# Side-chain swaps in a nanobody against an SLH domain protein

The target is an SLH domain-containing protein from *Paenibacillus*.

Target sequence: MTGYPDETFKPGNTVTRAEFSLMLMNALKSTDAGAELIFTDTAWIGDWAKKAVSQAVQAGIIQGYQDGSFRPNAKMTRAEMAAMIANALELSAKDIPATSFSDDKAIPDWAKSSIEALKELGIVKGIGADEFNPSAQTTRAEAVNVLMNMLGLSK

Starting nanobody, numbered sequentially along the chain: QVQLQESGGGLVQAGGSLRLSCATSTHTFSYYNMAWFRQAPGKEREFVAVLRSKDGRTDYANSVKNRFTISRDNAKNTVYLQMNSLKPEDTAVYYCAATLTRIVSRDSSNYYNWGQGTQVTVSS

Here is the predicted structure of the unmutated complex.
């Protein structure tokens, strides 16, 4: 697979922001033309992902970091994944003071509404009985599972 | 996780009416577009109607426009198809289907979740 290192064959490997963007936009079946990419690190986005990232930007799913970067090769955290999926579902982003997870204090304020909404929908689940673990890096298997939940395909 | 259950099908004379129901699992109306498709014997499954979850907009196949109305009841998590002025050509198995709110489509391949179907038979 051009642009992918061999890690695409290892479901326990963590997924990058560019990889997850492609997986998500394929699941959404996007036919958008895509926005012009103006990130400071656009040159580091592999050609295999540029269309998906541009579509995600056009759809308001991805805004980038405050420094203007996208960080295509950065490992995806569970909190970031939750936020992207919530944006993809166009969930109302009403701020909430706390989630129902036991590690709520570790969940950044910007992710709380996304994470709680996705929990209520059964799209994300805790890793233990009551913990979300927001800073954990997302594995490829977890990303696939969450996307199948988003589509209503898993049990 | 998303489960769809149709009801309300049956035998009806031409000119009559039926209301089909599609009970959904929780939260479907906020996060999925809901549609009805139908399949007559020997034909491909065809689009009937869709209700967009976010703005409530509807779209209908030309063959059913002004006779069928898709609607929802959020308190009951139920989508309806009111079918008036039924014709023998409306005889089919009717399926409730769901897809993501961002996917607006008449194409059955863009729908991920399906009910088992309910038979509607319109006699002449």
């Amino acid at each position: 697979m051009t642009g992918y290192p061999d890690e695409t064959f290892k479901p326990g490997n963590t997924v990058t922001r560019a990889e997850f963007s492609l997986m998500l936009m394929n699941a959404l079946k996007s036919t958008d033309a895509g926005a012009e990419l103006i990130f400071t690190d656009t040159a580091w986005i592999g050609d295999w992902a540029k269309k998906a990232v541009s579509q995600a930007v056009q759809a308001g799913i991805i805004q980038g970091y405050q420094d203007g970067s996208f960080r295509p090769n950065a490992k995806m955290t569970r909190a970031e994944m939750a936020a992207m999926i919530a944006n993809a579902l166009e969930l109302s982003a009403k701020d909430i003071p706390a989630t129902s997870f036991s590690d709520d204090k570790a969940i950044p304020d910007w992710a709380k509404s996304s994470i709680e909404a996705l929990k209520e929908l059964g799209i994300v689940k805790g890793i233990g009985a009551d913990e979300f673990n927001p800073s954990a890096q997302t594995t490829r298997a977890e990303a696939v599972n969450v996307l199948m939940n988003m589509l209503g395909l898993s049990k | 996780q998303v489960q769809l259950q149709e009801s309300g099908g049956g035998l009806v004379q031409a000119g009559g009416s039926l209301r089909l129901s599609c009970a959904t699992s929780t939260h479907t109306f906020s996060y999925y577009n809901m549609a009805w498709f139908r399949q007559a014997p020997g034909k491909e499954r065809e689009f009937v109607a869709v209700l967009r979850s976010k703005d409530g907009r509807t779209d209908y196949a030309n063959s059913v426009k002004n006779r069928f109305t898709i609607s929802r009841d959020n308190a009951k998590n139920t989508v309806y198809l009111q079918m008036n002025s039924l014709k023998p050509e409306d005889t089919a198995v009717y399926y409730c289907a769901a897809t993501l709110t961002r996917i607006v489509s008449r194409d059955s391949s863009n729908y991920y979740n399906w009910g088992q179907g309910t038979q509607v038979t319109v006699s002449s």

All structures and binding effects here are computed predictions, and none was measured experimentally.

## 1. Y31D and L100S

Nanobody Y31 rests against target L91 and L121, and nanobody L100 against target M150 and L151. What happens when both become small and polar?

The mutant ranks far below the starting design and is dropped. It has no reliable modelled pose. Lost hydrophobic contact is a likely cause, though this pair cannot apportion the blame.

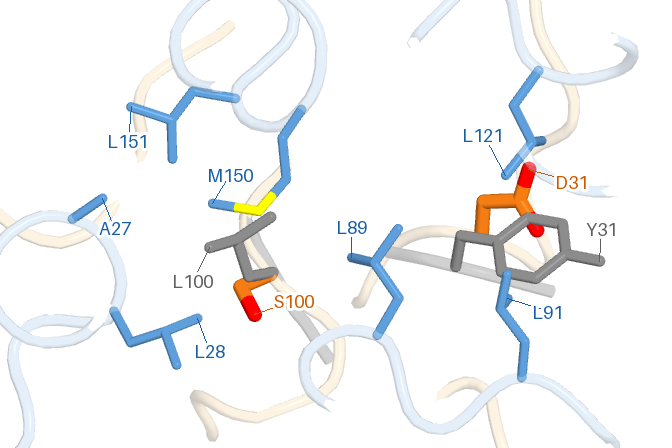
Y31D and L100S laid onto the earlier pose near target L91, L121, M150 and L151, with old side chains gray, new ones orange and target residues blue. These views use one predicted model apiece and draw its polar contacts as dashes; a bond that most other predictions lack is treated as absent in the text.

## 2. Y112F

In the CDR3 loop, Y112 hydrogen-bonds to the backbone of target A27 and touches K29, L151 and L153. What does removing its hydroxyl do?

The swap is predicted to be deleterious, so tyrosine stays. The mutant's placement is uncertain, but the hydroxyl probably helps anchor the ring.

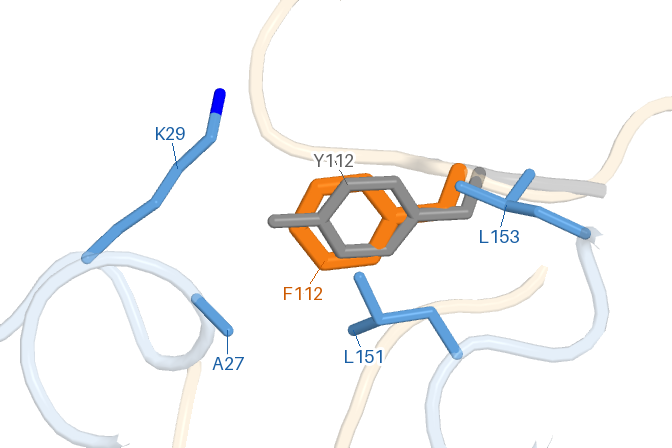
Y112F beside target A27, K29, L151 and L153.

## 3. L100S

How does serine fare as the only swap, replacing the CDR3 leucine that meets target M150 and L151?

It underperforms the starting design by a wide margin in silico and is discarded. No dependable pose emerges. This swap is damaging even without Y31D, plausibly because serine cannot cover those nonpolar side chains.

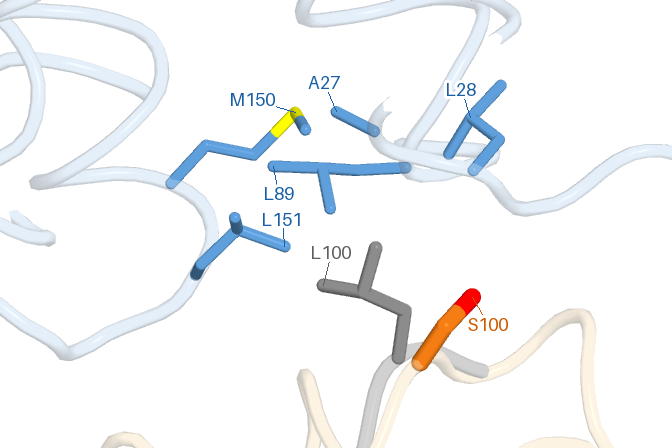
L100S laid onto the earlier pose, with target L89, M150 and L151.

## 4. Y112I

What if isoleucine replaces nanobody Y112, which bonds to target A27 and lies against K29, L151 and L153?

The mutant ranks far lower, leaving the starting design in place. The complex cannot be modelled with confidence. The penalty exceeds that of phenylalanine, suggesting that the flat ring matters along with the hydroxyl.

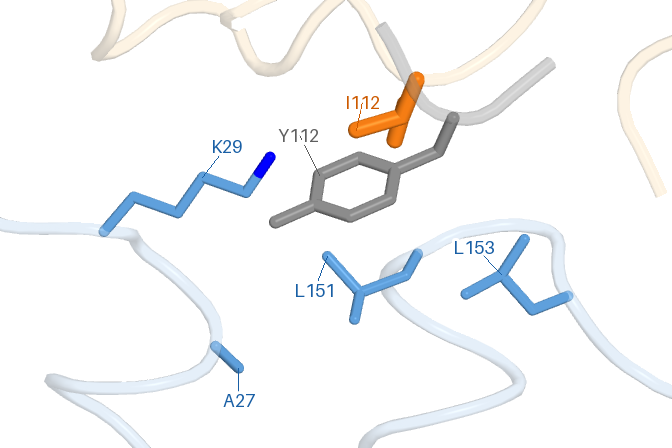
Y112I among target A27, K29, L151 and L153.

## 5. T101F

T101 in CDR3 only grazes target L89 and E90. What does a large aromatic side chain do here?

T101F outperforms the starting design in silico and becomes the best design so far. The ring settles against both residues, and that fuller contact may explain the gain. Nanobody Y112 adds a hydrogen bond to target K29, while Q1 and R102 give up some target contacts.

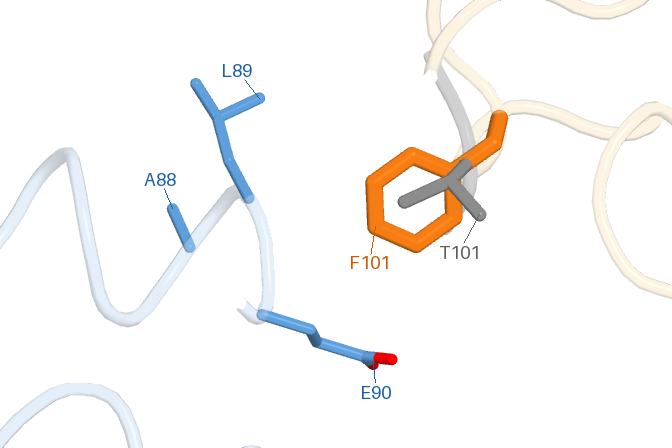
T101F next to target A88, L89 and E90.

## 6. Y31S

In the CDR1 loop, Y31 now lies against target L89, L91 and L121. How does serine compare?

It ranks lower than the best design so far and is not kept. S31 makes no lasting contact with the target, presumably because it is too short to reach the leucine patch.

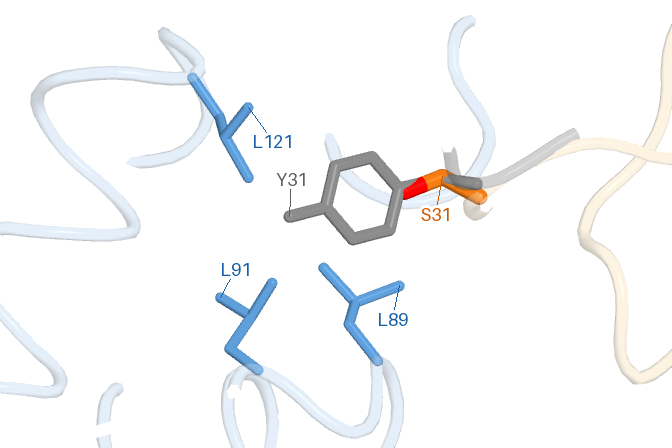
Y31S facing target L89, L91 and L121.

## 7. F101L

Nanobody F101 leans on target L89 and E90. What follows if it becomes leucine, hydrophobic but not aromatic?

The swap is predicted to be strongly deleterious, and F101 stays. With no trustworthy pose, contacts cannot explain the size of the drop. Hydrophobicity alone appears insufficient here.

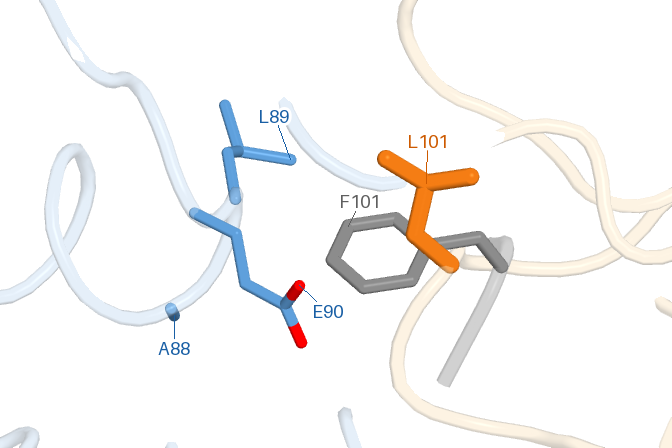
F101L alongside target A88, L89 and E90.

## 8. N110G

N110 in CDR3 touches target K29 and hydrogen-bonds to it. What is the effect of removing its side chain?

The mutant ranks higher, so N110G joins T101F in the best design so far. G110 scarcely reaches K29. Elsewhere, nanobody R102 regains a bond to the target N87 backbone, and nanobody T28 replaces H27 against target L121. Local contacts do not explain the gain, though glycine may let the loop bend more comfortably.

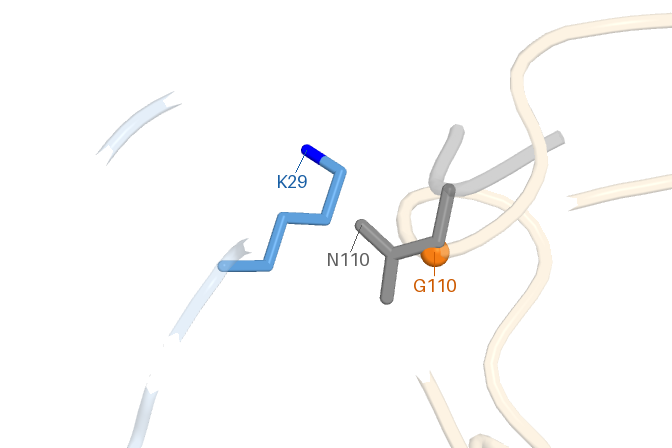
N110G near target K29.

## 9. Y32N

Y32 in CDR1 hydrogen-bonds to the backbone of target M150 and G152 and touches L151. How does asparagine, another hydrogen-bonding residue, perform?

It falls far below the best design so far in the ranking and is dropped. N32 holds no steady contact, probably for lack of reach. New bonds from nanobody K54 to the backbone of target L89 and E90 do not appear to compensate.

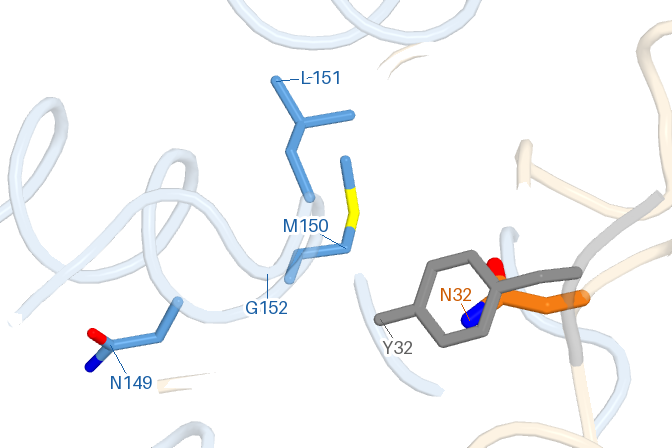
Y32N beside target M150, L151 and G152.

## 10. Y112I

With T101F and N110G in place, nanobody Y112 still bonds to target A27 and contacts K29, L151 and L153. What does isoleucine do in this setting?

The predicted effect is again strongly deleterious, and tyrosine is retained. No convincing pose is found. The preference for the ring and its hydroxyl seems to survive changes elsewhere in CDR3.

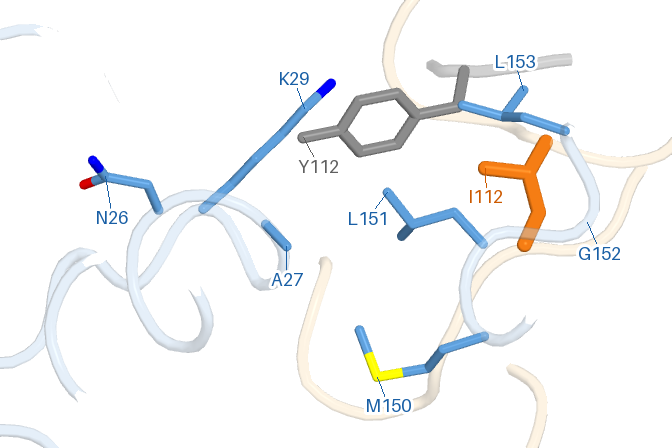
Y112I surrounded by target A27, K29, L151 and L153.

## 11. F101Q

What happens when polar glutamine replaces the nanobody ring lying against target L89 and E90?

This mutant underperforms in silico and is set aside. Q101 hydrogen-bonds to the L89 backbone, while nanobody L100 loses its contact with L89. The new bond may not repay the lost packing.

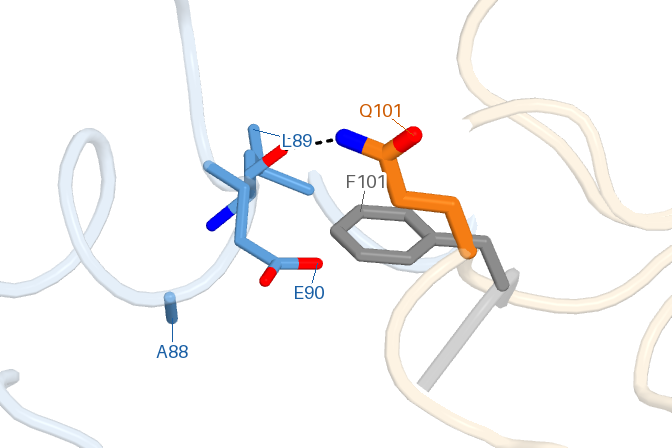
F101Q with target A88, L89 and E90.

## 12. Y31F and L100R

Nanobody Y31 contacts target L91 and L121, while nanobody L100 contacts target L89 and M150. What if the first loses its hydroxyl and the second becomes positively charged?

The pair ranks far lower, and neither swap is kept. Its binding pose is unresolved. Arginine among nonpolar residues is a plausible culprit, given the L100S result, but neither swap is tested alone.

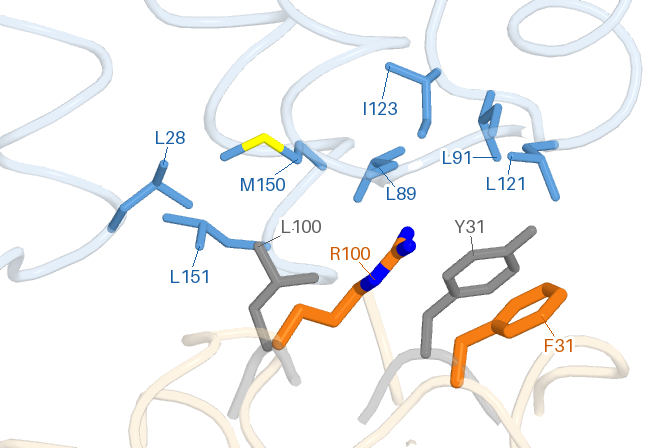
Y31F and L100R laid onto the earlier pose, near target L89, L91, L121 and M150.

## 13. Y31M and Y112N

Nanobody Y31 meets target L91 and L121, and nanobody Y112 engages target A27, K29, L151 and L153. What comes of replacing both rings?

The mutant underperforms heavily in silico, so both tyrosines stay. M31 still finds target L89 and L121, whereas N112 keeps only L153. This points toward position 112, although the effects are not separated.

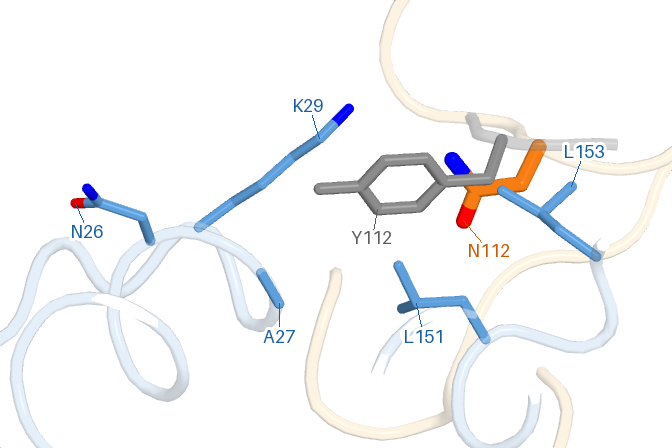
Y112N near target A27, K29, L151 and L153.

## 14. I103Y

I103 in CDR3 sits against target L28 and K29. How does the site respond to tyrosine?

The swap is predicted to be highly deleterious and is not carried forward. Y103 touches target L28 and S30 and hydrogen-bonds to D32, but the nanobody shifts, and its Q1 and V2 lose contacts with target L153 and G152. The bulkier side chain may gain its new partners at the expense of the overall fit.

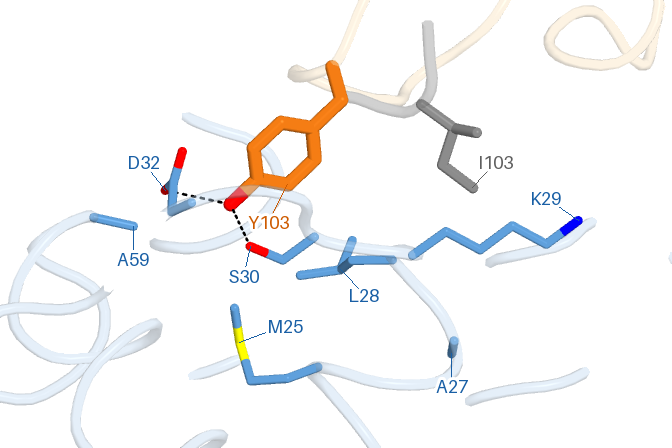
I103Y with target L28, K29, S30 and D32.

## 15. Y32R and F101N

Nanobody Y32 bonds to the backbone of target M150 and G152 and touches L151, while nanobody F101 rests on target L89 and E90. What happens when arginine and asparagine take their places?

The mutant ranks far higher and becomes the best design so far, retaining N110G. R32 hydrogen-bonds to the backbone of M150 and L151, and N101 to the L89 backbone and to E90. Nanobody N113 adds a bond to the target G152 backbone.

Arginine's reach and hydrogen-bond donors plausibly suit exposed carbonyls at the end of a target helix. Asparagine makes a bond to E90 that glutamine does not. Neither swap is tested alone, so the credit belongs to the pair.

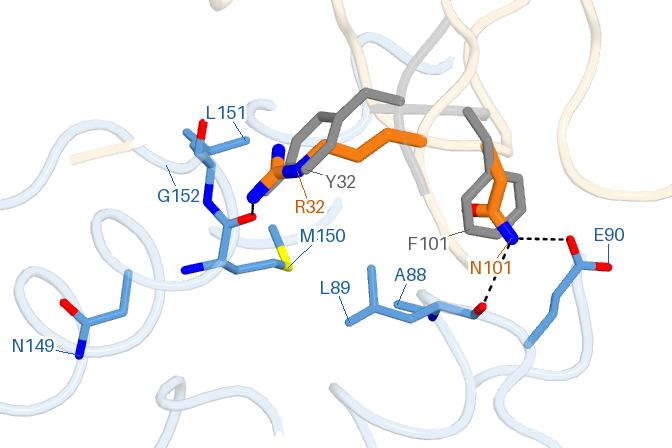
Y32R and F101N with target L89, E90, M150, L151 and G152.

## 16. Y112F

Nanobody Y112 now bonds to the target A27 backbone and touches K29 and L151. How does phenylalanine fare in this design?

It ranks lower, and tyrosine remains. F112 contacts target K29, L151 and L153 but cannot make the bond to A27, which supports a role for the hydroxyl.

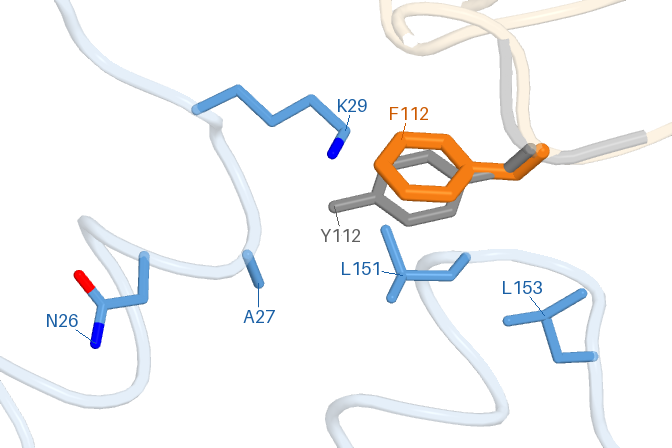
Y112F shown with target A27, K29, L151 and L153.

## 17. R102L

R102 in CDR3 touches target L28, I61, A88 and E90 and hydrogen-bonds to the backbone of A59, N87 and A88. What does leucine do in this partly hydrophobic site?

It underperforms in silico and is rejected. L102 only brushes the surrounding target residues, and nanobody N101 loses its bond to target E90. Arginine probably fits because its long stem packs while its tip reaches backbone carbonyls.

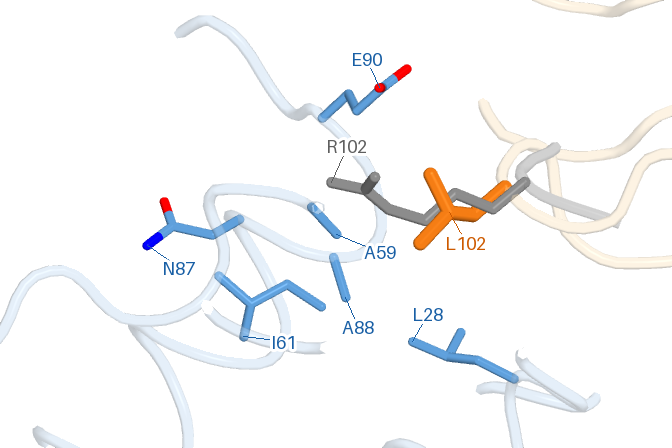
R102L amid target L28, A59, I61, N87, A88 and E90.

## The final design and what the target favors

The overall best is mutant 15, which carries Y32R, T101N and N110G relative to the start. It ranks far above the starting design, and its interface is predicted with confidence.

Final sequence: QVQLQESGGGLVQAGGSLRLSCATSTHTFSYRNMAWFRQAPGKEREFVAVLRSKDGRTDYANSVKNRFTISRDNAKNTVYLQMNSLKPEDTAVYYCAATLNRIVSRDSSGYYNWGQGTQVTVSS

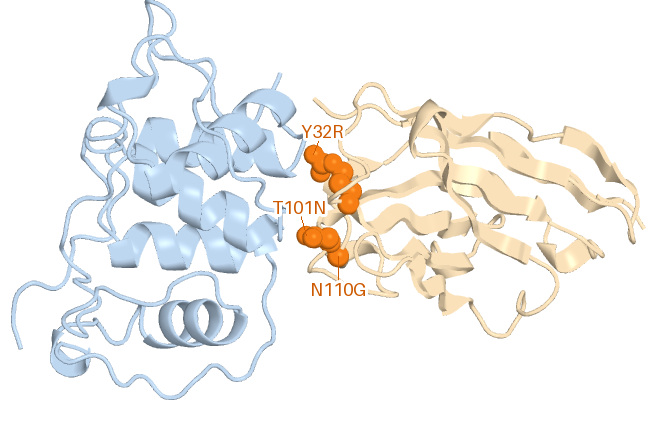
The final complex, with the target pale blue, the nanobody pale orange and the side chains that differ from the start as orange spheres.

The predictions favor hydrogen-bond donors that reach the backbone near the ends of the target's helices. Nanobody R32 serves target M150 and L151, nanobody R102 serves A59, N87 and A88, and nanobody Y112 serves A27. Alongside R32, asparagine at 101 is favored for bonding to target L89 and E90, while phenylalanine is the best residue tried there alongside Y32.

They also favor hydrophobic cover around those bonds: nanobody Y31 on target L89 and L121, L100 on target M150 and L151, I103 on target L28 and K29, and the Y112 ring on target K29 and L151. Glycine is preferred to asparagine at nanobody position 110, despite making little contact.

In the nanobody, the predictions argue against short polar residues at 31, 32 or 100, leucine at 101 or 102, glutamine in place of F101, a bulky tyrosine at 103, and loss of either the ring or the hydroxyl at 112.